Biochemist: The target is a carboxymuconolactone decarboxylase family protein from Domibacillus: MAPDFRRWIIEAYGEIYGRPHLDKKEQALIVILSLVTQGAHTQLATHIKRGMNAGLTKEQVAECIIQCLPYNSFPRVQQALTILKEIIEE

The starting antibody Fv, numbered sequentially along each chain, is: VH: QVQLVQSGSEVKKPGASVTVSCKASGYTSDLYFVHWVRQAPGQGLEWIGWIFRLNGLTNYGQKFEDRVSMTRETSISTAYMELRSLRSDDTAVYYCLTIEDTEDEYIDYWGQGTLVTVSS VL: DIQMTQSPSTLSASVGDRVTITCRASQTVGEYVAWYQQKPGKAPNILIYKASNLANGVPARFSGGGSGTEFTLTISGLQPDDFATYYCQQVYTDRLTFGQGTKVEIK

Backbone model:
């Protein structure tokens, strides 16, 4: 059940978000990490905003993106940081 | 527009240390890497490492890990690279470099370079 | 770290020539190669990003190609301003690595 994060394709997955052991901020970080890895820029922007509304700081989102470096190409990380910058400057 | 301005040239003796500064202007956030690259006279470009401006995380080239330290000052947009235990083959122009990468553009910004001369 | 190997190291050419510089990566870097021009006493200037995209303000006589491990920079109709040293760089990893450079000299 918990390994189904890659099946995240619909906003209506409230059952998955309601699972125990991870809080809303932890779940948001997992979603952000997954979208960075996929290069899904539009969805990444949406879920960064949701994560920050749930209490993630700029620093926490940036750390999440940086943690992708060992497993992702540098352009994935650079472009994700640009998206975060654009959101902060809104 | 982004500009990178480095500290002035330095003359050092073998065994000393040098610190080069890189002040970035025109950035509206701290969400960028400052890379350091050097070029010995008549030679190619050699990557030294980076520092992430926001949190100070660093990643160094294997050749430099034991001798380099990178820091930044959070209150001003300045990054620093210290190279210790200097040898004559550390004589080079040292550049700082930042990259802006979007889906549609790739823009690099280079400092003007800092000549470090290591001689007896 | 990903090794970038350029050839040739030096190239003699005349104005009007077509020249090609090759860069090989030790492992796949996708399309994430940049090309730079450097003149004596100056920092490098980007020419090409993402293997084939011309950077802003770069003349159309410059072109890039390749993917994976093999990349080229081509100058069609060499001009006096093009006698310089050229570097490829992989930007696929955060540990940026450069080719050793190719000096293009007047014949």
């Amino acid at each position: 059940m918990a390994p189904d994060f890659r099946r995240w394709i619909i906003e209506a997955y409230g059952e998955i978000y309601g699972r125990p052991h991870l809080d809303k901020k932890e779940q948001a970080l997992i979603v952000i990490l997954s979208l960075v890895t996929q290069g899904a820029h539009t969805q990444l922007a949406t879920h960064i905003k949701r994560g920050m509304n749930a209490g993630l700081t700029k620093e926490q989102v940036a750390e999440c993106i940086i943690q992708c470096l060992p497993y992702n190409s540098f352009p994935r990380v650079q472009q994700a940081l640009t998206i975060l910058k654009e959101i902060i400057e809104e | 527009q982004v500009q990178l301005v480095q500290s002035g040239s330095e003359v050092k003796k073998p065994g000393a240390s040098v610190t080069v500064s890189c002040k970035a202007s025109g950035y509206t956030s701290d969400l960028y890497f400052v890379h350091w690259v050097r070029q010995a006279p008549g030679q190619g470009l050699e990557w030294i490492g980076w520092i992430f401006r926001l949190n100070g995380l660093t990643n160094y080239g294997q050749k430099f890990e034991d001798r380099v330290s990178m820091t930044r000052e959070t209150s001003i947009s300045t990054a620093y690279m210290e190279l210790r235990s200097l040898r004559s083959d550390d004589t080079a122009v040292y550049y700082c470099l930042t990259i802006e990468d979007t889906e549609d553009e790739y823009i690099d910004y280079w400092g003007q370079g800092t000549l470090v001369t290591v001689s007896s | 770290d990903i090794q970038m190997t350029q050839s040739p190291s030096t190239l003699s050419a005349s104005v009007g020539d077509r020249v090609t510089i090759t860069c090989r990566a030790s492992q796949t870097v996708g399309e994430y190669v940049a090309w730079y021009q450097q003149k004596p006493g100056k920092a490098p200037n980007i020419l090409i990003y993402k293997a084939s995209n011309l950077a802003n303000g770069v003349p159309a006589r410059f072109s890039g190609g390749g993917s994976g491990t093999e990349f080229t920079l081509t100058i069609s109709g060499l001009q006096p301003d093009d006698f310089a040293t050229y570097y490829c760089q992989q930007v696929y990893t955060d540990r940026l690595t450069f080719g050793q450079g190719t000096k293009v000299e007047i014949k």

Structural biologist: Every structure and outcome here reflects a model's prediction of the interface, not a laboratory measurement.

Biochemist: With H: and L: marking the antibody's chains and target residues unprefixed, what does the first step, H:S29P/H:L54F/L:Y32F, do?

Structural biologist: Computed binding goes down. H:P29 settles against K85, I88 and E89, H:F54 reaches beyond E59 to K58 and A62, and L:F32 stays on P75. However, H:T28 loses its hydrogen bond to E89 and H:D30 its salt bridge to K58. Those losses may outweigh the added packing, so the starting design remains the incumbent.

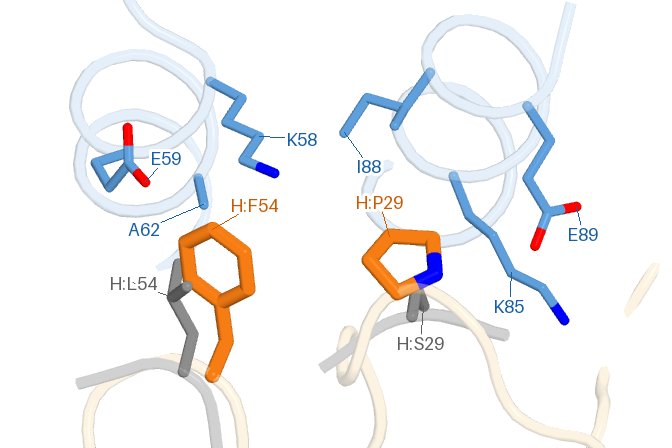
H:L54F and H:S29P near K58, E59, K85 and E89, with old side chains gray, new ones orange and target residues blue. Dashes in these pictures mark polar contacts in a single prediction; the text follows the consensus of the predictions, so the two can differ.

Biochemist: What about H:D30V/H:E103W/L:L96V?

Structural biologist: It ranks far lower, and the model cannot place the antibody reliably. Beforehand, H:D30 pairs with K58, H:E103 grazes H41 and L:L96 rests on F74. Disturbing any of these could be responsible.

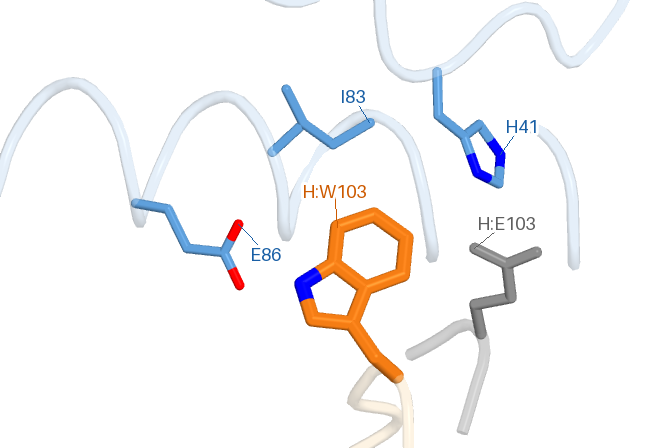
H:E103W overlaid on the earlier pose, near H41, I83 and E86.

Biochemist: And L:T93G?

Structural biologist: The modelled interaction gets weaker. Either residue only brushes F74, but neighboring L:D94 loses L69 and F74, although H:W50 gains F74 and L:Y32 gains S73. Glycine may loosen CDR-L3.

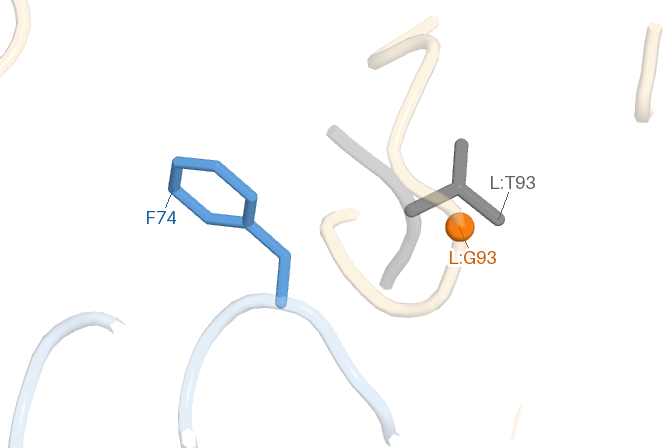
L:T93G beside F74.

Biochemist: How does H:D101E/H:E105F/L:D94S fare?

Structural biologist: It comes out ahead in the prediction and becomes the incumbent. In CDR-H3, H:E101 keeps the hydrogen bond to Q79 and the backbone hydrogen bond with T82, adds one to Q78 and reaches P75. H:F105, like the glutamate it replaces, has no stable contact, while L:S94 keeps F74 but loses L69. Elsewhere, H:I99 gains Q78, H:W50 gains F74 and L:Y32 gains S73. This step alone cannot apportion credit.

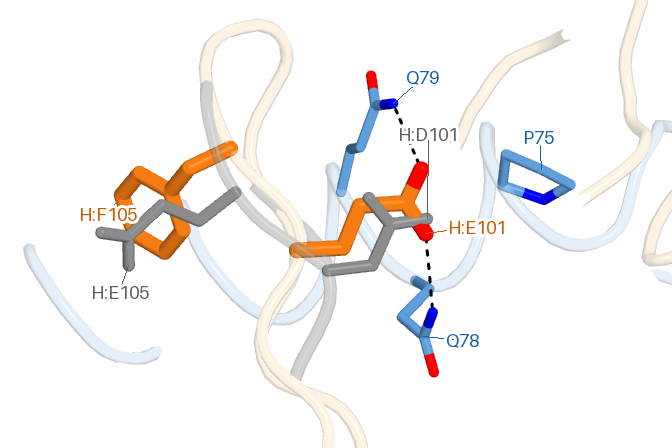
H:D101E and H:E105F, with P75, Q78 and Q79.

Biochemist: What does H:D108A do?

Structural biologist: Computed binding goes up, and the mutation is kept. Neither residue at this CDR-H3 position holds a target contact, and L:Y32 loses S73, so the contacts don't explain the gain.

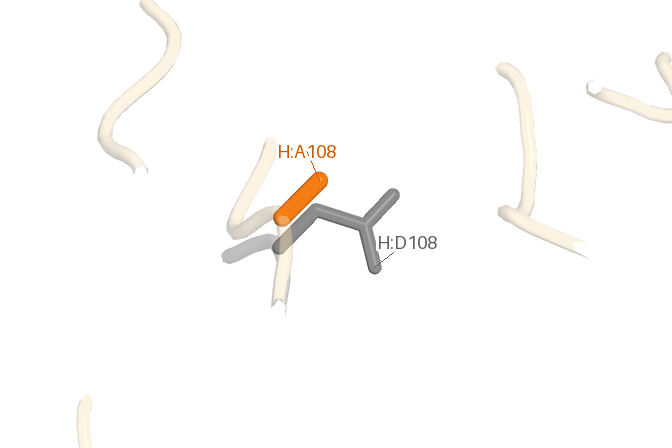
H:D108A, with no target residue close enough to draw.

Biochemist: And H:I99L?

Structural biologist: It ranks about level, so the incumbent stays. Both isomers lie against Q78, and an added contact between H:F33 and L69 brings no evident benefit.

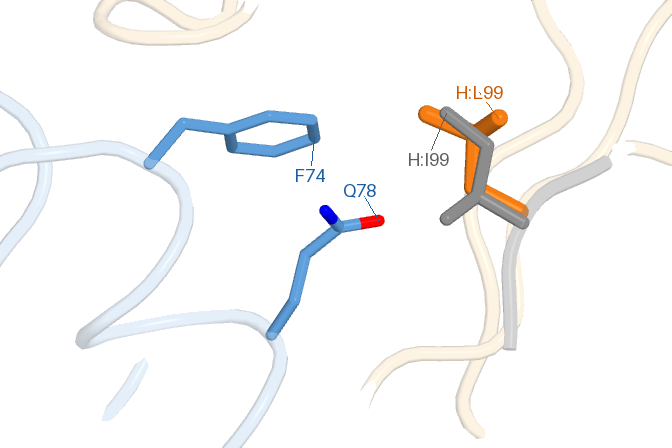
H:I99L near F74 and Q78.

Biochemist: What happens with H:Y106F?

Structural biologist: It is less likely to bind, by the model. Neither ring consistently touches the target. The lost hydroxyl might support CDR-H3's shape, but that is conjecture.

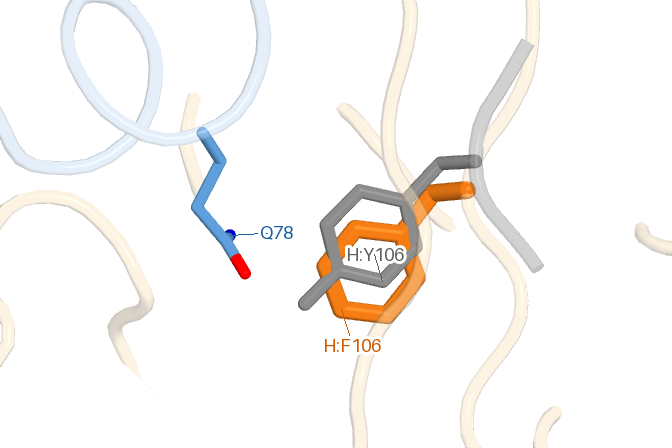
H:Y106F, shown with Q78.

Biochemist: How about H:N55F in CDR-H2?

Structural biologist: Computed binding drops sharply, with no dependable arrangement of the complex. The asparagine hydrogen-bonds to E63, which a phenyl ring cannot do, and the added bulk may also fit poorly.

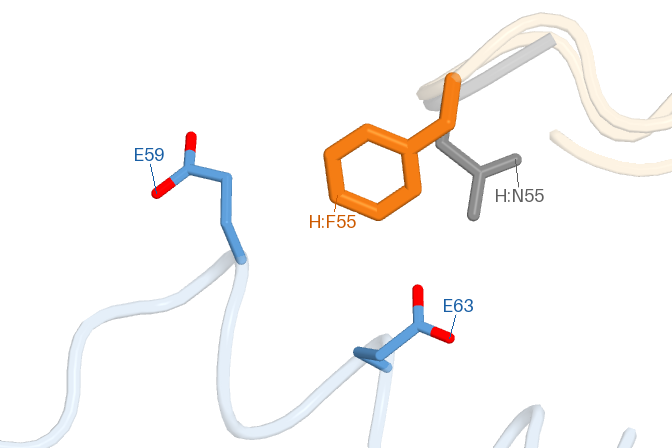
H:N55F superimposed on the earlier pose, near E59 and E63.

Biochemist: And H:L31I in CDR-H1?

Structural biologist: It ranks much lower. Isoleucine keeps leucine's contacts with L84 and K85 and even adds L81, so lost contacts aren't the explanation. Branching closer to the backbone may suit this site poorly.

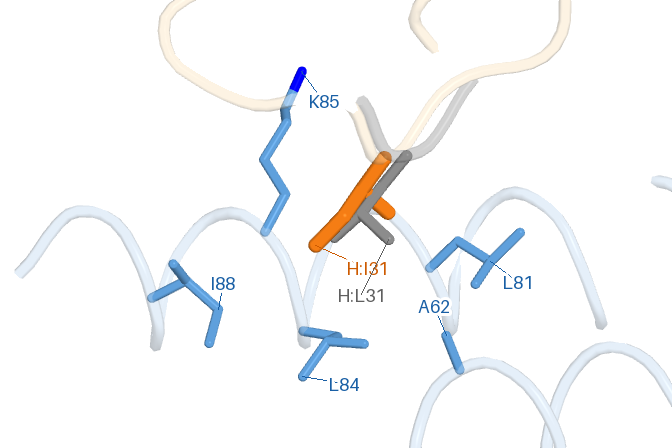
H:L31I among L81, L84, K85 and I88.

Biochemist: What does the reversion H:E101D show?

Structural biologist: The modelled interaction weakens. Aspartate keeps the bonds with Q79 and T82 but loses P75 and the hydrogen bond to Q78. This isolates one mutation from the earlier trio: with charge unchanged, glutamate's extra methylene probably supplies useful reach.

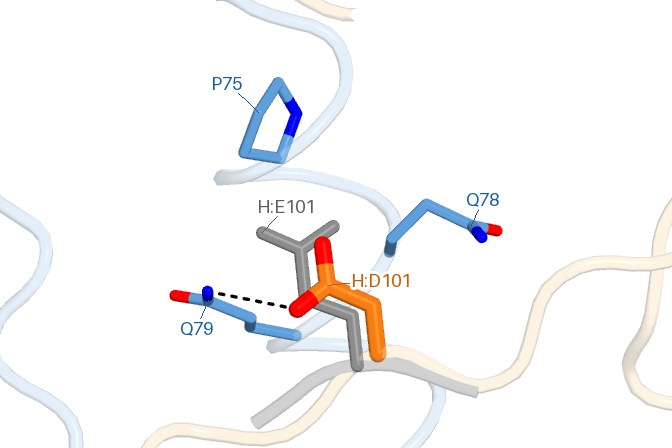
H:E101D beside P75, Q78 and Q79.

Biochemist: What about H:N55E?

Structural biologist: It comes out behind in the prediction. The hydrogen bond to E63 gives way to two negative charges close together, which probably repel. H:F33 picks up L69, evidently without compensating.

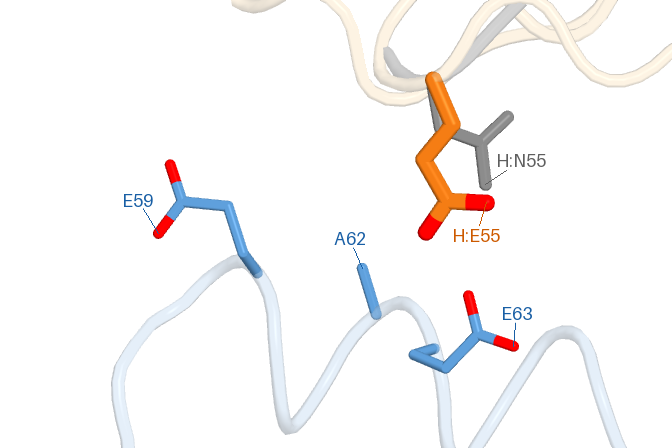
H:N55E near E59, A62 and E63.

Biochemist: And H:L31Y?

Structural biologist: Computed binding goes far down. Tyrosine keeps L84, leaves K85 and spreads onto K58, A62 and I88, while H:D30 loses its salt bridge to K58. Together with the isoleucine result, this suggests that leucine's particular shape matters.

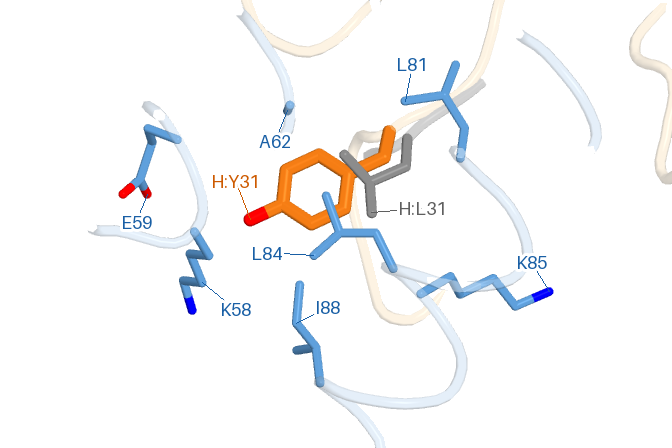
H:L31Y among K58, A62, L84, K85 and I88.

Biochemist: How does the step H:T28S/H:N55D/H:L57F turn out?

Structural biologist: It ranks lower. H:S28 preserves the hydrogen bond to E89, H:F57 loses leucine's faint touch on I66, and H:D55 trades the bond to E63 for a like charge beside it. Repulsion would agree with H:N55E, though it isn't isolated here.

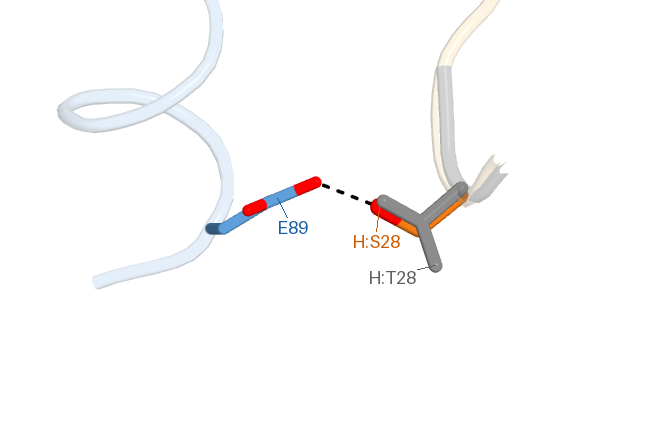
H:T28S beside E89.

Biochemist: And H:S29W/H:L31I/H:F33R?

Structural biologist: It is far less likely to bind, by the model, which finds no convincing placement. In the incumbent, H:S29 skims K85, I88 and E89, H:L31 meets L84 and K85, and H:F33 nestles against I66, F74 and L81. H:L31I is already costly alone, and the others may contribute.

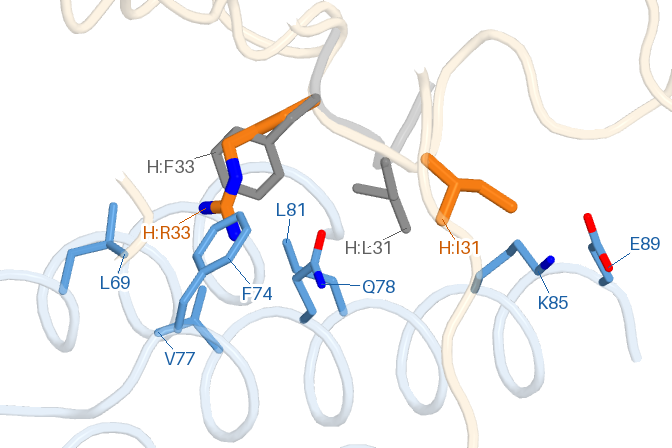
H:F33R and H:L31I overlaid on the earlier pose, near F74, L81 and K85.

Biochemist: What about H:F33R alone?

Structural biologist: It falls far behind in the prediction, again without a reliable pose. The likely cause is putting a charge where an aromatic ring covers the hydrophobic I66, F74 and L81.

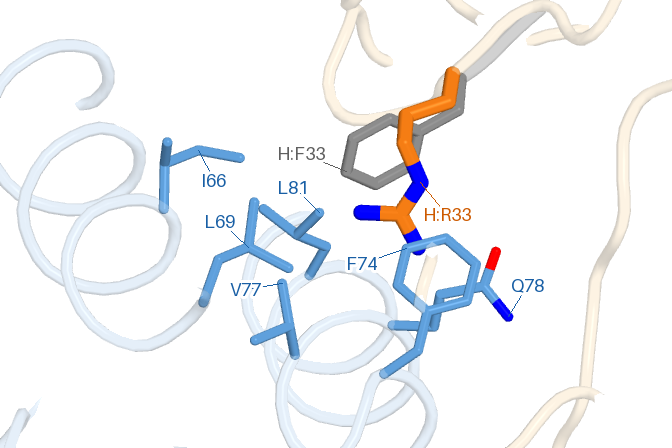
H:F33R superimposed on the earlier pose, among I66, L69, F74, V77 and L81.

Biochemist: What does H:T102S do?

Structural biologist: The modelled interaction gets stronger, making this the incumbent. Threonine lightly touches Q79, T82 and E86, serine only the first two, and H:F33 gains V77. Removing a methyl group may let CDR-H3 settle more comfortably.

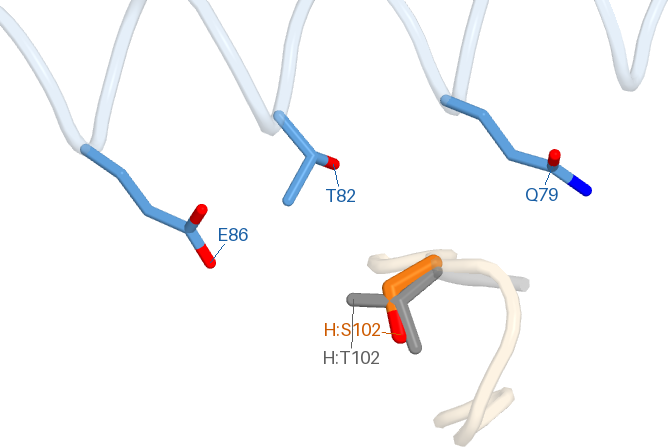
H:T102S near Q79, T82 and E86.

Biochemist: And H:S29V?

Structural biologist: Computed binding is about unchanged, so serine stays. Valine sits against K85 and I88, whereas serine merely grazes K85 and E89, but the closer contact brings no clear advantage.

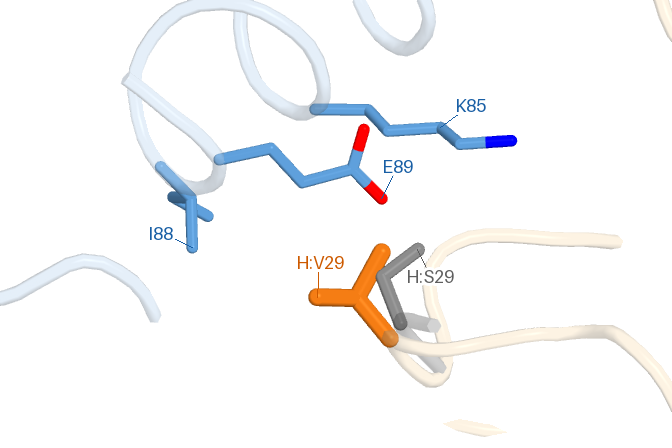
H:S29V near K85, I88 and E89.

Biochemist: How about L:A55E?

Structural biologist: It ranks about the same and isn't carried forward. Neither residue at this CDR-L2 position steadily engages the target.

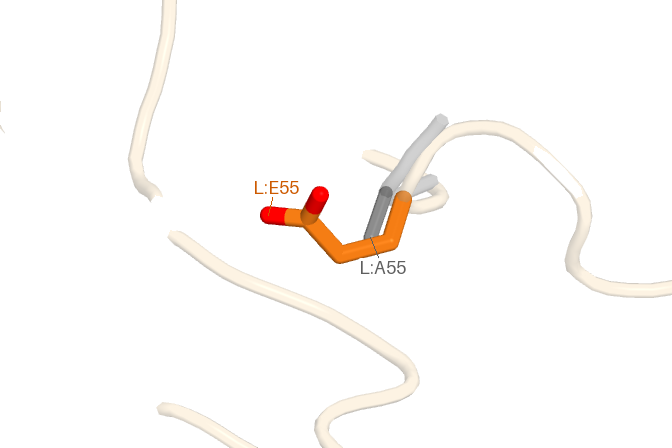
L:A55E, with no target residue within drawing range.

Biochemist: Which design is best overall?

Structural biologist: The one carrying H:D101E/H:T102S/H:E105F/H:D108A/L:D94S. It ranks far higher than the start and has a confidently predicted interface: VH: QVQLVQSGSEVKKPGASVTVSCKASGYTSDLYFVHWVRQAPGQGLEWIGWIFRLNGLTNYGQKFEDRVSMTRETSISTAYMELRSLRSDDTAVYYCLTIEESEDFYIAYWGQGTLVTVSS VL: DIQMTQSPSTLSASVGDRVTITCRASQTVGEYVAWYQQKPGKAPNILIYKASNLANGVPARFSGGGSGTEFTLTISGLQPDDFATYYCQQVYTSRLTFGQGTKVEIK

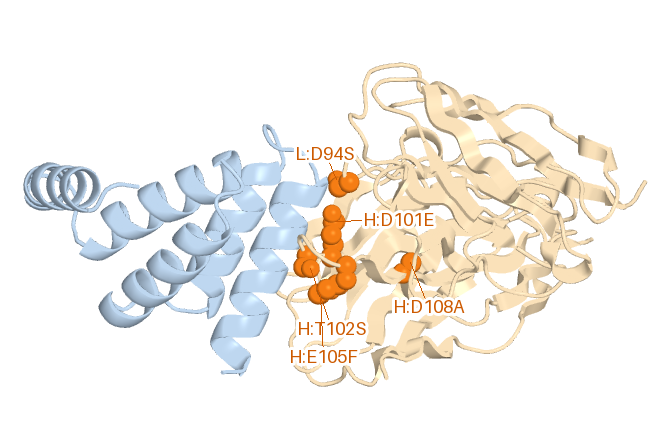
The final complex, with the target pale blue, the antibody pale orange and side chains that differ from the start as orange spheres.

Biochemist: What does this target want from a binder?

Structural biologist: The predictions favor aromatic cover for the hydrophobic patch of I66, L69, F74, V77 and L81, supplied by H:F33, H:W50 and H:F52. H:H35, L:S94 and L:L96 also surround F74, L:Y92 bonds to it backbone to backbone, and L:Y32 rests on P75. Against L84 and K85, H:L31 is strongly preferred to isoleucine or tyrosine.

Around that core, they favor matched polar partners: the long acidic H:E101 for Q78 and Q79, and the neutral amide of H:N55 for E63. The best design also pairs H:D30 with K58, H:E100 with K85, H:T28 with E89 and H:E103 with H41, though no step tests those individually. Small side chains at H:S102 and H:A108, and tyrosine at H:Y106, are favored despite little direct contact.

The predictions argue against arginine in the hydrophobic patch, an acid or bulky ring facing E63, and glycine in place of L:T93. Extra packing alone doesn't assure better computed binding, especially when it comes with the loss of a salt bridge or hydrogen bond.